# Substitutions in a nanobody against a BAH domain-containing protein

The target is a BAH domain-containing protein from Asteroideae, possibly only part of the full chain: MPNELHHARSIPDDVPHLVKVAKPIGDVVKISREGTHQKNHYNAFDFDGSTYELGDTVLLAPYSQGKMVKPYVAMIKDITETDNKGIVLNTQWFYRPEDATPRNGKNMEPIGARELFYSFHMDEVPAETIIHKCIVHFVSAQNHIPARKEYPGFIVRKVYDPHSKRLFKLTNNGFLHYMQQEIDLLVRKTMCSLGIIPNNKSRDDAVDQEDQSSRSRNE

The starting binder is a nanobody of 122 residues: QVQLQESGGGLVQAGGSLRLSCAVSGSISGIIIMDWYRQAPGKQRELVASLLISGFTKYADSVKGRFTITRDNAKNTVYLQMNSLKPEDTAVYYCHALNLRDPYLGLVDEYWGQGTQVTVSS

Here is the predicted structure of the unmutated complex.
């Protein structure tokens, strides 16, 4: 996704322009640098009466020449501010099936109107492009898709790679170790939220054990 | 349930200016984006400028620095200030609104005005 939503503010001659501004919550949790600019990292921000955190899924304002008007769907992966120039989000994007052109799509069972594809595509956007929070359920092939009435939101059962233009299941031997770990955590989080597995401290301990195994991943 | 009415179009010499207005009425609380589109004869409709409810704006490359989209909340009106007009800007200009109907499926409703003609003579 291009970063065209960044813009220079223009000041109208005789009409005041009210802008809703995202504001960080809490202390700076990490400082990094990009070139000569200091980048402050936060765990959360307020925007338009709502609080947003790392891992939240959001609808983003579409940008498009022509006819694509459906909001983009993304997961917040990092919350930053550079030189006090406003909150910028590093986001991980989902693809709608109609926006993907997979070479192997006919071999993969479609889910319908709720379906999104996960991807490893990252892009930066201003926080002010958020339209609304949304819900994304990561439902492995072994689990039934939850009823929309009880568990609203999108359904992810596949990963799309826009470079190879291929769809994969949520478990795939070809994923890098950390990518598979992230997907497995999202599936587990969904299973907890759907009541398929209990939400308890033993699951947190299992994640810590997987962190030890991740020390062998390729980086 | 949203009605859009454009005004302010007309004939103008190259290098001149016009301000288009889009009056918004009806069930306006759900509107998340207000846009201007244009369509020249024989061409596809194209986005010119976009204004999010946050105040964030976006412009087509062909109009950056010349056009400005703004909103007057008291009048429920969106404007397009067009400066340094060129013959290539000749088109019917349409106001467009996007309403978020269902955040759980990312579903939106679109509303269009009837359009206003802008003609830039050389």
């Amino acid at each position: 996704m291009p970063n065209e939503l960044h813009h220079a503010r223009s000041i109208p001659d005789d009409v005041p322009h009210l802008v809703k501004v995202a504001k960080p919550i809490g202390d700076v949790v990490k400082i990094s640098r990009e070139g000569t600019h200091q980048k402050n990292h936060y765990n959360a921000f307020d925007f338009d009466g709502s609080t947003y955190e790392l891992g939240d899924t959001v609808l983003l304002a579409p940008y498009s020449q022509g006819k694509m008007v459906k909001p983009y769907v993304a997961m917040i992966k990092d919350i930053t501010e550079t030189d006090n120039k406003g909150i910028v989000l590093n986001t991980q994007w989902f693809y709608r099936p109609e926006d993907a052109t997979p070479r192997n799509g006919k071999n993969m069972e479609p889910i319908g109107a709720r379906e999104l594809f996960y991807s490893f595509h990252m892009d930066e956007v201003p926080a002010e492009t958020i339209i609304h929070k949304c819900i994304v359920h990561f439902v492995s092939a072994q689990n039934h898709i939850p009823a929309r009435k009880e568990y609203p939101g999108f359904i992810v059962r596949k990963v799309y790679d826009p470079h190879s233009k291929r769809l994969f299941k949520l478990t795939n031997n070809g994923f890098l170790h950390y990518m598979q770990q992230e997907i497995d955590l999202l599936v587990r989080k969904t299973m907890c939220s759907l009541g398929i597995i209990p939400n308890n401290k033993s699951r947190d301990d299992a994640v810590d054990q997987e962190d030890q195994s991740s020390r062998s991943r390729n980086e | 349930q949203v009605q859009l009415q454009e005004s302010g179009g007309g004939l103008v010499q190259a290098g001149g200016s016009l301000r288009l207005s889009c009056a918004v009425s009806g069930s306006i609380s759900g509107i998340i984006i207000m846009d201007w589109y244009r369509q020249a004869p024989g061409k596809q409709r194209e986005l010119v400028a976009s204004l999010l409810i946050s105040g964030f704006t976006k412009y087509a490359d062909s109009v950056k620095g010349r056009f400005t989209i703004t909103r007057d909340n008291a009048k429920n009106t969106v404007y397009l200030q067009m400066n340094s007009l060129k013959p290539e800007d000749t088109a019917v200009y349409y106001c467009h609104a996007l309403n978020l109907r269902d955040p759980y499926l990312g579903l939106v409703d679109e509303y269009w005005g009837q359009g206003t003609q802008v003609t830039v003579s050389s």

Residues are numbered sequentially along each chain, rather than by an antibody convention. All structures and binding outcomes here are computed predictions, with no measurements behind them.

The site has two main parts. The binder's second complementarity-determining region (CDR2) lies against target Lys20, Phe47, Tyr63 and the stretch from Pro126 to Thr129. CDR3 covers a surface that combines nonpolar target residues, including Leu59, Val69 and Pro71, with His132 and the basic Arg114 and Arg148. Each mutant is made from, and compared with, the best design so far, called the reference.

## CDR2 and the middle of CDR3

The first mutant has tryptophan in place of Ser54. The serine pairs its backbone with that of target Lys20, rests against Phe47 and Glu128, and hydrogen-bonds to the Glu128 backbone. In this mutant, predicted binding is weaker than in the reference. Tryptophan reaches target Asp48 and bonds to the Ile130 backbone, but the backbone pairing moves to Val19, and binder Leu52 and Phe56 leave target Thr129. The large ring probably fits only by displacing the binder.

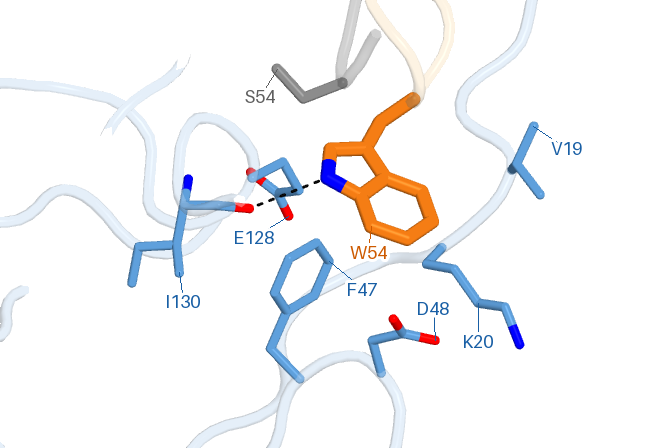
Tryptophan (orange) in place of Ser54 (gray), with target Val19, Lys20, Phe47 and Glu128 in blue. Each close-up shows one of several predicted models, with close polar atoms joined by dashes; a bond that most other predictions lack is treated as absent in the text.

The next mutant has isoleucine in place of Thr57, which has no lasting contact with the target. The substitution makes predicted binding about the same, and it is not kept. Isoleucine finds no steady partner either, which probably explains the result.

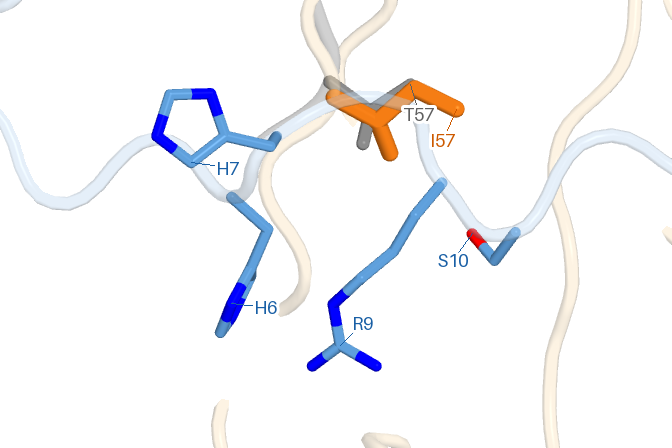
Isoleucine in place of Thr57, with target His6, His7, Arg9 and Ser10.

Leucine in place of Thr57 is then combined with phenylalanine in place of Leu100 and arginine in place of Tyr104. Leu100 touches target Leu59 and His132, while Tyr104 lies on Ile135, Pro152 and Gly153. The combination greatly weakens predicted affinity. No reliable bound arrangement emerges, so contacts cannot identify the cause. Crowding at position 100 and a positive charge near target Arg148 are both possibilities.

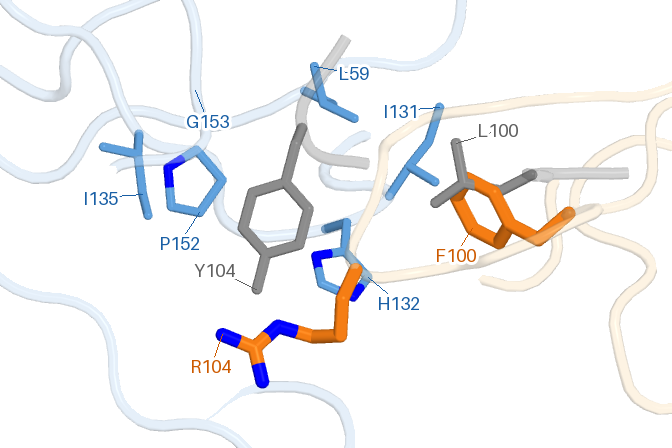
Arginine in place of Tyr104 and phenylalanine in place of Leu100, overlaid on the reference pose with target Leu59, His132, Ile135 and Pro152.

Another mutant has arginine in place of Lys58, which rests against target Tyr63. Compared with the reference, it produces tighter modelled binding and becomes the new reference. Arginine keeps the Tyr63 contact and adds a hydrogen bond to the backbone of target Pro62. Its longer side chain, with several hydrogen-bond donors, probably reaches a carbonyl that lysine does not.

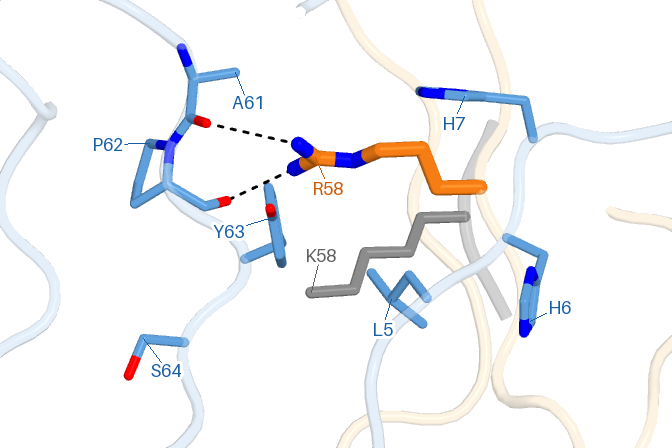
Arginine in place of Lys58, with target Ala61, Pro62, Tyr63 and Ser64.

Next come alanine in place of Ile33, asparagine in place of Phe56 and tryptophan in place of Tyr59, all together. Ile33, in CDR1, touches target Ala61 and Pro62; Phe56 covers Pro126, Glu128 and Thr129; Tyr59 has no steady partner. In this mutant, binding is expected to be far weaker than in the reference. Ala33 loses contact, the other new residues only graze the target, and the binder shifts. Lost nonpolar packing is a likely cause, although the three effects are not separated here.

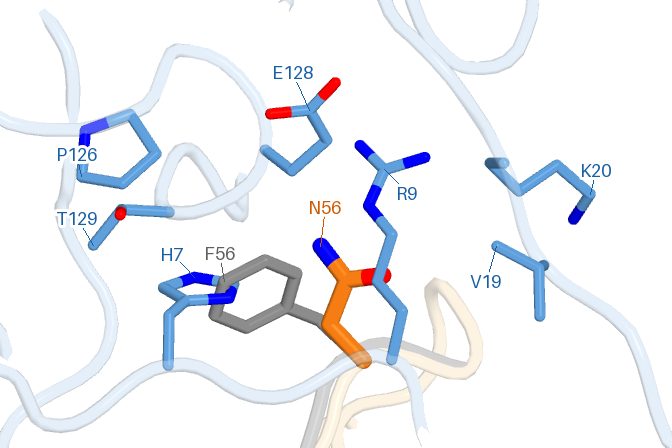
Asparagine in place of Phe56, with target Val19, Lys20, Pro126, Glu128 and Thr129.

## Along the CDR3 loop

Valine in place of Gly106 adds a side chain where the binder only brushes target Leu59, Pro71, Arg96 and Phe154. It makes predicted binding much weaker. Valine presses against these same residues, but the binder moves and its Leu100 leaves target His132. The loop probably needs the small size or backbone freedom of glycine, so new contacts need not mean a better fit.

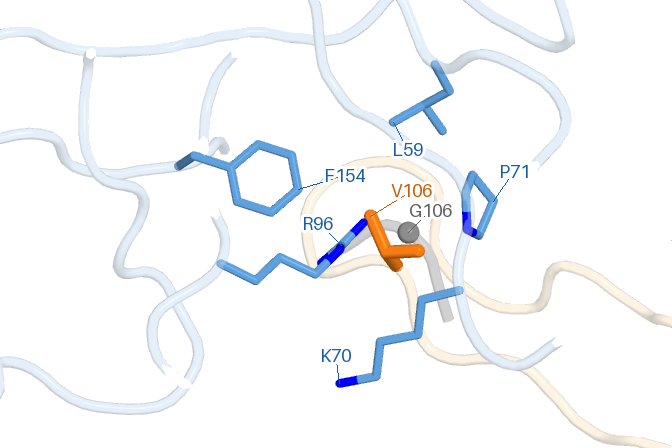
Valine in place of Gly106, with target Leu59, Pro71, Arg96 and Phe154.

Isoleucine in place of Gly106 presents a longer side chain to the same surface. It sharply lowers computed affinity. Isoleucine settles only against target Phe154, the binder shifts, and its Leu98 loses target Val69. This again suggests too little room.

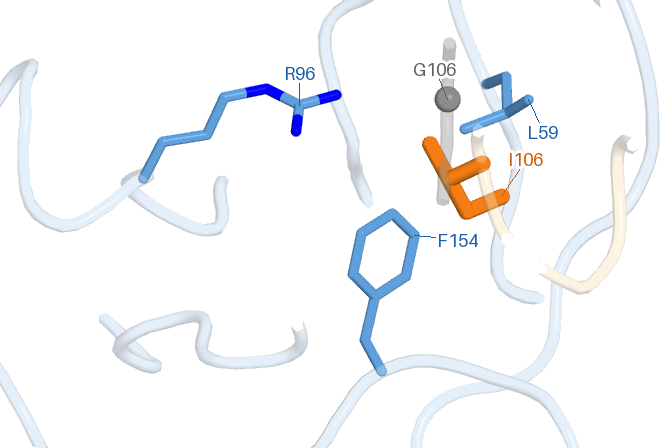
Isoleucine in place of Gly106, with target Leu59, Arg96 and Phe154.

The following mutant has serine in place of Thr57, phenylalanine in place of Leu98 and serine in place of Asp102. Of these, only Leu98 steadily touches the target in the current reference, at Pro62 and Val69. The combination produces far looser predicted binding. Its placement is too uncertain for contacts to be read, and no single substitution can be blamed.

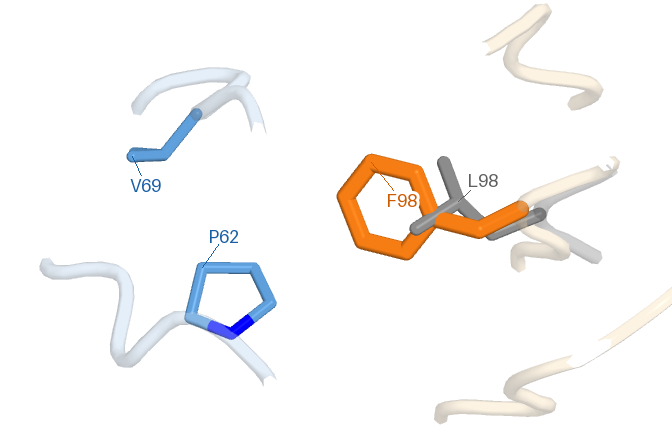
Phenylalanine in place of Leu98, with target Pro62 and Val69.

Isoleucine in place of Leu100 moves the branch point of a side chain that touches target Leu59 and His132. In this mutant, modelled binding is weaker than in the reference. Isoleucine keeps His132 but loses Leu59, and binder Ser54 loses its bond to the target Glu128 backbone. Branching nearer the backbone may alter how the loop sits.

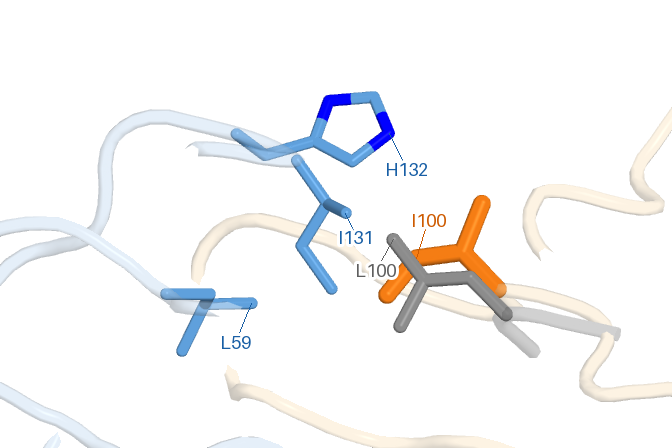
Isoleucine in place of Leu100, with target Leu59, Ile131 and His132.

Tyrosine in place of Ile33 is next joined by methionine in place of Asp102 and leucine in place of Tyr104. Ile33 meets target Ala61 and Pro62, Tyr104 meets Ile135 and Pro152, and Asp102 has no stable partner. Together they make predicted binding much weaker. There is no dependable model of the complex, so the cause remains open.

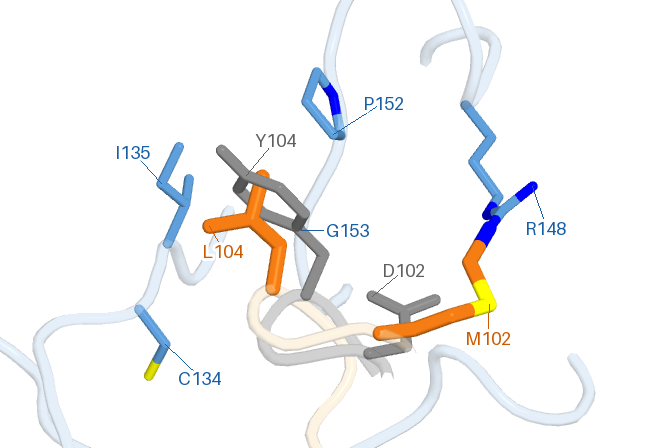
Leucine in place of Tyr104 and methionine in place of Asp102, with target Ile135, Arg148 and Pro152.

## The surfaces around target Glu128 and Lys70

Asparagine in place of Phe56 now appears alone, removing the ring that covers target Pro126, Glu128 and Thr129. It weakens predicted affinity. Asparagine only skims target Val19 and Glu128, the binder shifts, and its Leu52, Ser54 and Leu98 lose contacts. The ring probably helps seat CDR2. The earlier triple mutant containing this substitution fares worse, suggesting that Ala33, Trp59 or both add a cost.

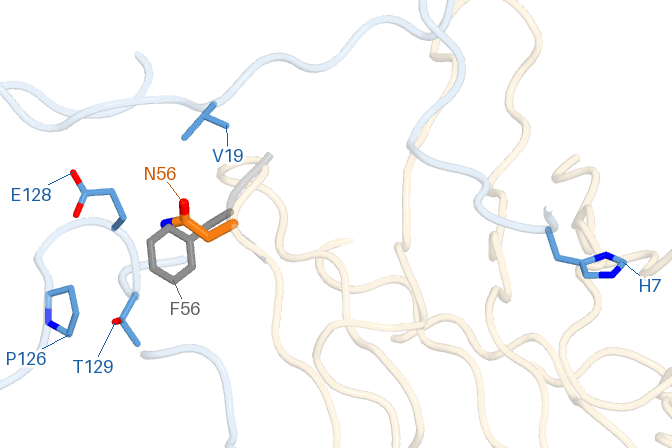
Asparagine in place of Phe56, with target Val19, Pro126, Glu128 and Thr129.

The next mutant combines tyrosine in place of Phe56, phenylalanine in place of Pro103 and glutamate in place of Leu107. Phe56 covers the patch just described, Pro103 touches target His132, and Leu107 has no regular contact. Compared with the reference, the set produces tighter predicted binding, and all three are carried forward with Arg58.

Tyr56 retains target Pro126 and Glu128, Phe103 retains His132, and Glu107 forms a salt bridge with Lys70. Binder Leu105 gains a backbone hydrogen bond to target Arg96 and contact with Phe154, while binder Leu100 loses its contacts. The new charge pair is a plausible contributor, but no mutant isolates it.

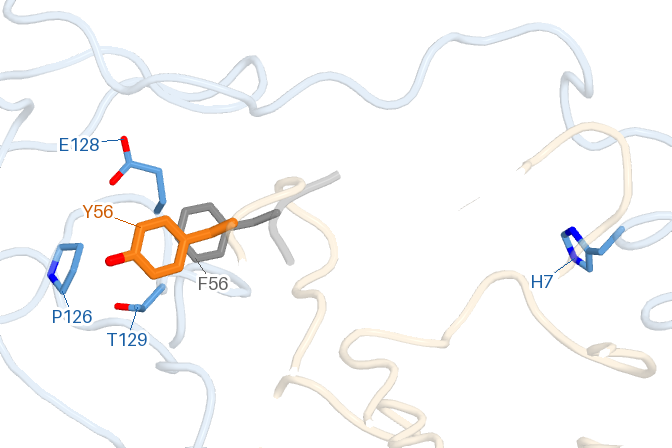
Tyrosine in place of Phe56, with target His7, Pro126, Glu128 and Thr129.

## The surface around target Arg148 and Phe154

Glutamate in place of Tyr104 exchanges a ring lying on target Ile135 and Pro152 for an acidic side chain. In this mutant, computed binding is stronger, and it becomes the reference. Glu104 lies along target Arg148, Pro152 and Gly153, forming a salt bridge with Arg148 and a hydrogen bond to the Gly153 backbone. The backbone of binder Phe103 also bonds to target His132. A carboxylate appears to suit this basic site better than a ring does.

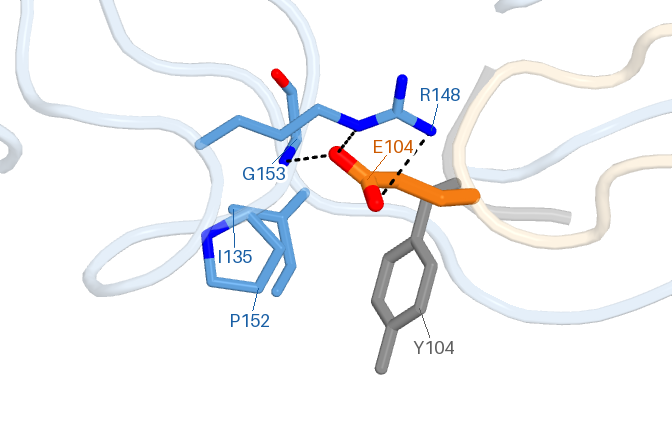
Glutamate in place of Tyr104, with target Ile135, Arg148, Pro152 and Gly153.

Histidine in place of Gly106 puts a polar ring where glycine lightly touches target Leu59, Lys70, Pro71 and Arg96. It makes predicted binding far weaker. Histidine contacts target Leu59 and Phe154, but the hydrogen bonds from binder Phe103 to His132 and from binder Glu104 to Gly153 disappear. As with valine and isoleucine, added bulk seems to disturb the surrounding loop.

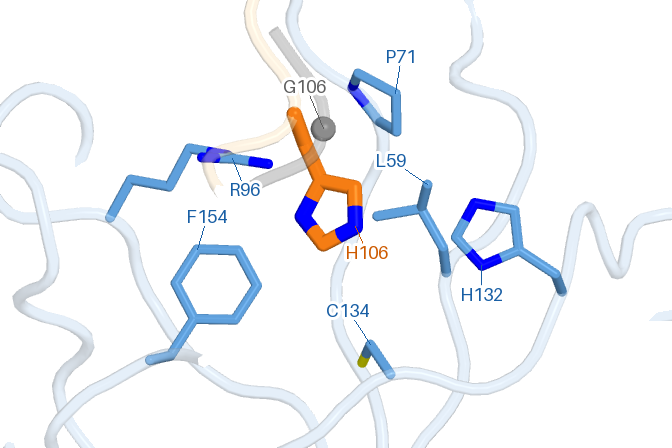
Histidine in place of Gly106, with target Leu59, Arg96, His132 and Phe154.

Valine in place of Asp102 changes a residue that, in the present reference, forms a salt bridge with target Arg148. The substitution lowers expected affinity. Valine scarcely reaches Arg148, and binder Phe103, Glu104 and Glu107 each give up some contact. The charge pair probably helps hold this stretch of CDR3 in position.

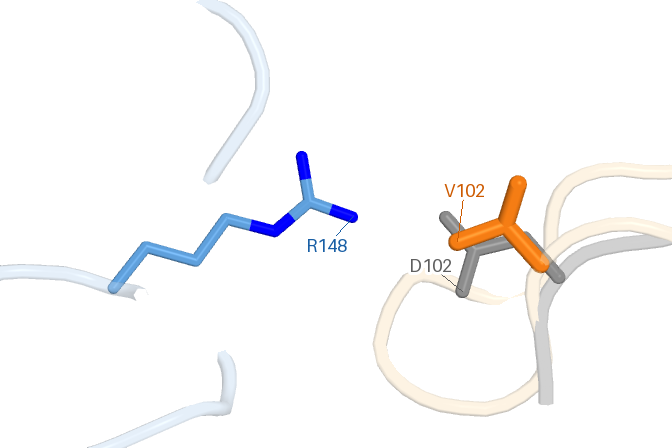
Valine in place of Asp102, with target Arg148.

Another mutant has histidine in place of Arg58, serine in place of Glu104 and isoleucine in place of Gly106. Arg58 engages target Pro62 and Tyr63, Glu104 engages Arg148, Pro152 and Gly153, and Gly106 brushes the surface around Pro71. The combination produces much looser modelled binding than the reference. His58 keeps only target Tyr63, Ser104 hydrogen-bonds to Arg148, and Ile106 meets Arg114, Gly153 and Phe154. The binder shifts, drawing its Ser54 away from target Phe47 and Glu128. Ile106 is costly alone in an earlier reference, and the lost polar bonds may add to that cost.

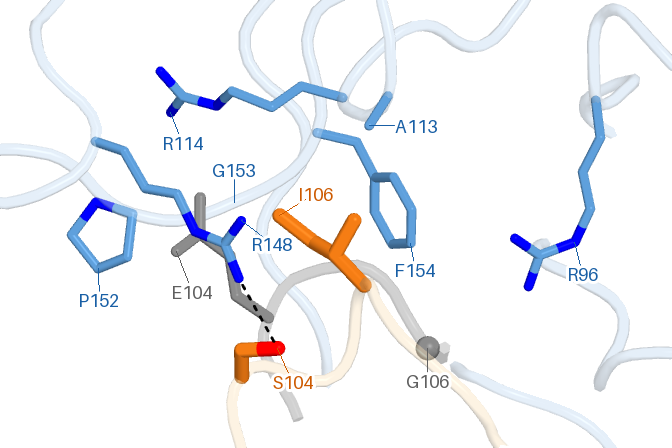
Isoleucine in place of Gly106 and serine in place of Glu104, with target Arg114, Arg148, Gly153 and Phe154.

## The whole interface

The best design has arginine in place of Lys58, tyrosine in place of Phe56, phenylalanine in place of Pro103, and glutamate in place of both Tyr104 and Leu107. It is predicted to bind far better than the starting nanobody, and its interface is modelled with confidence.

Its sequence is: QVQLQESGGGLVQAGGSLRLSCAVSGSISGIIIMDWYRQAPGKQRELVASLLISGYTRYADSVKGRFTITRDNAKNTVYLQMNSLKPEDTAVYYCHALNLRDFELGEVDEYWGQGTQVTVSS

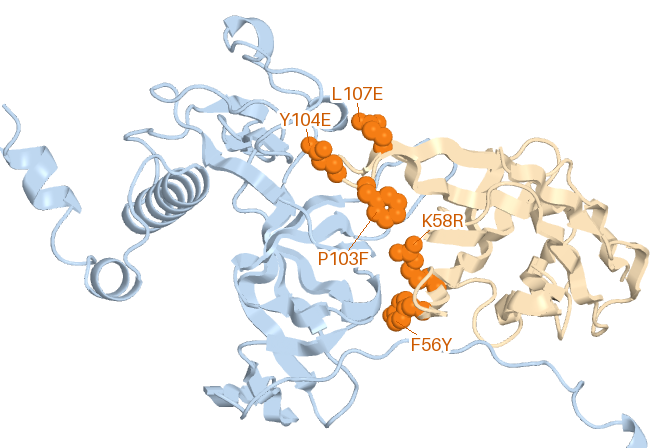
The final complex, with the target in pale blue, the binder in pale orange and the side chains that differ from the start as orange spheres.

In CDR2, the predictions favor a small residue at 54, where serine pairs with the backbone of target Lys20, an aromatic ring at 56 over target Pro126 and Glu128, and arginine at 58 to reach the backbone of target Pro62. Binder Ile33 and Leu98 supply nonpolar contact around that same proline, although neither is varied alone.

In CDR3, they favor acidic side chains facing the target's basic ones: Asp102 and Glu104 at Arg148, and probably Glu107 at Lys70. The evidence for binder Glu107, Phe103 and Tyr56 applies only to the three as a group.

The predictions disfavor tryptophan at binder position 54, asparagine at 56, isoleucine at 100 and valine at 102. Most consistently, they favor keeping glycine at 106, where every side chain tried brings a large loss of predicted binding.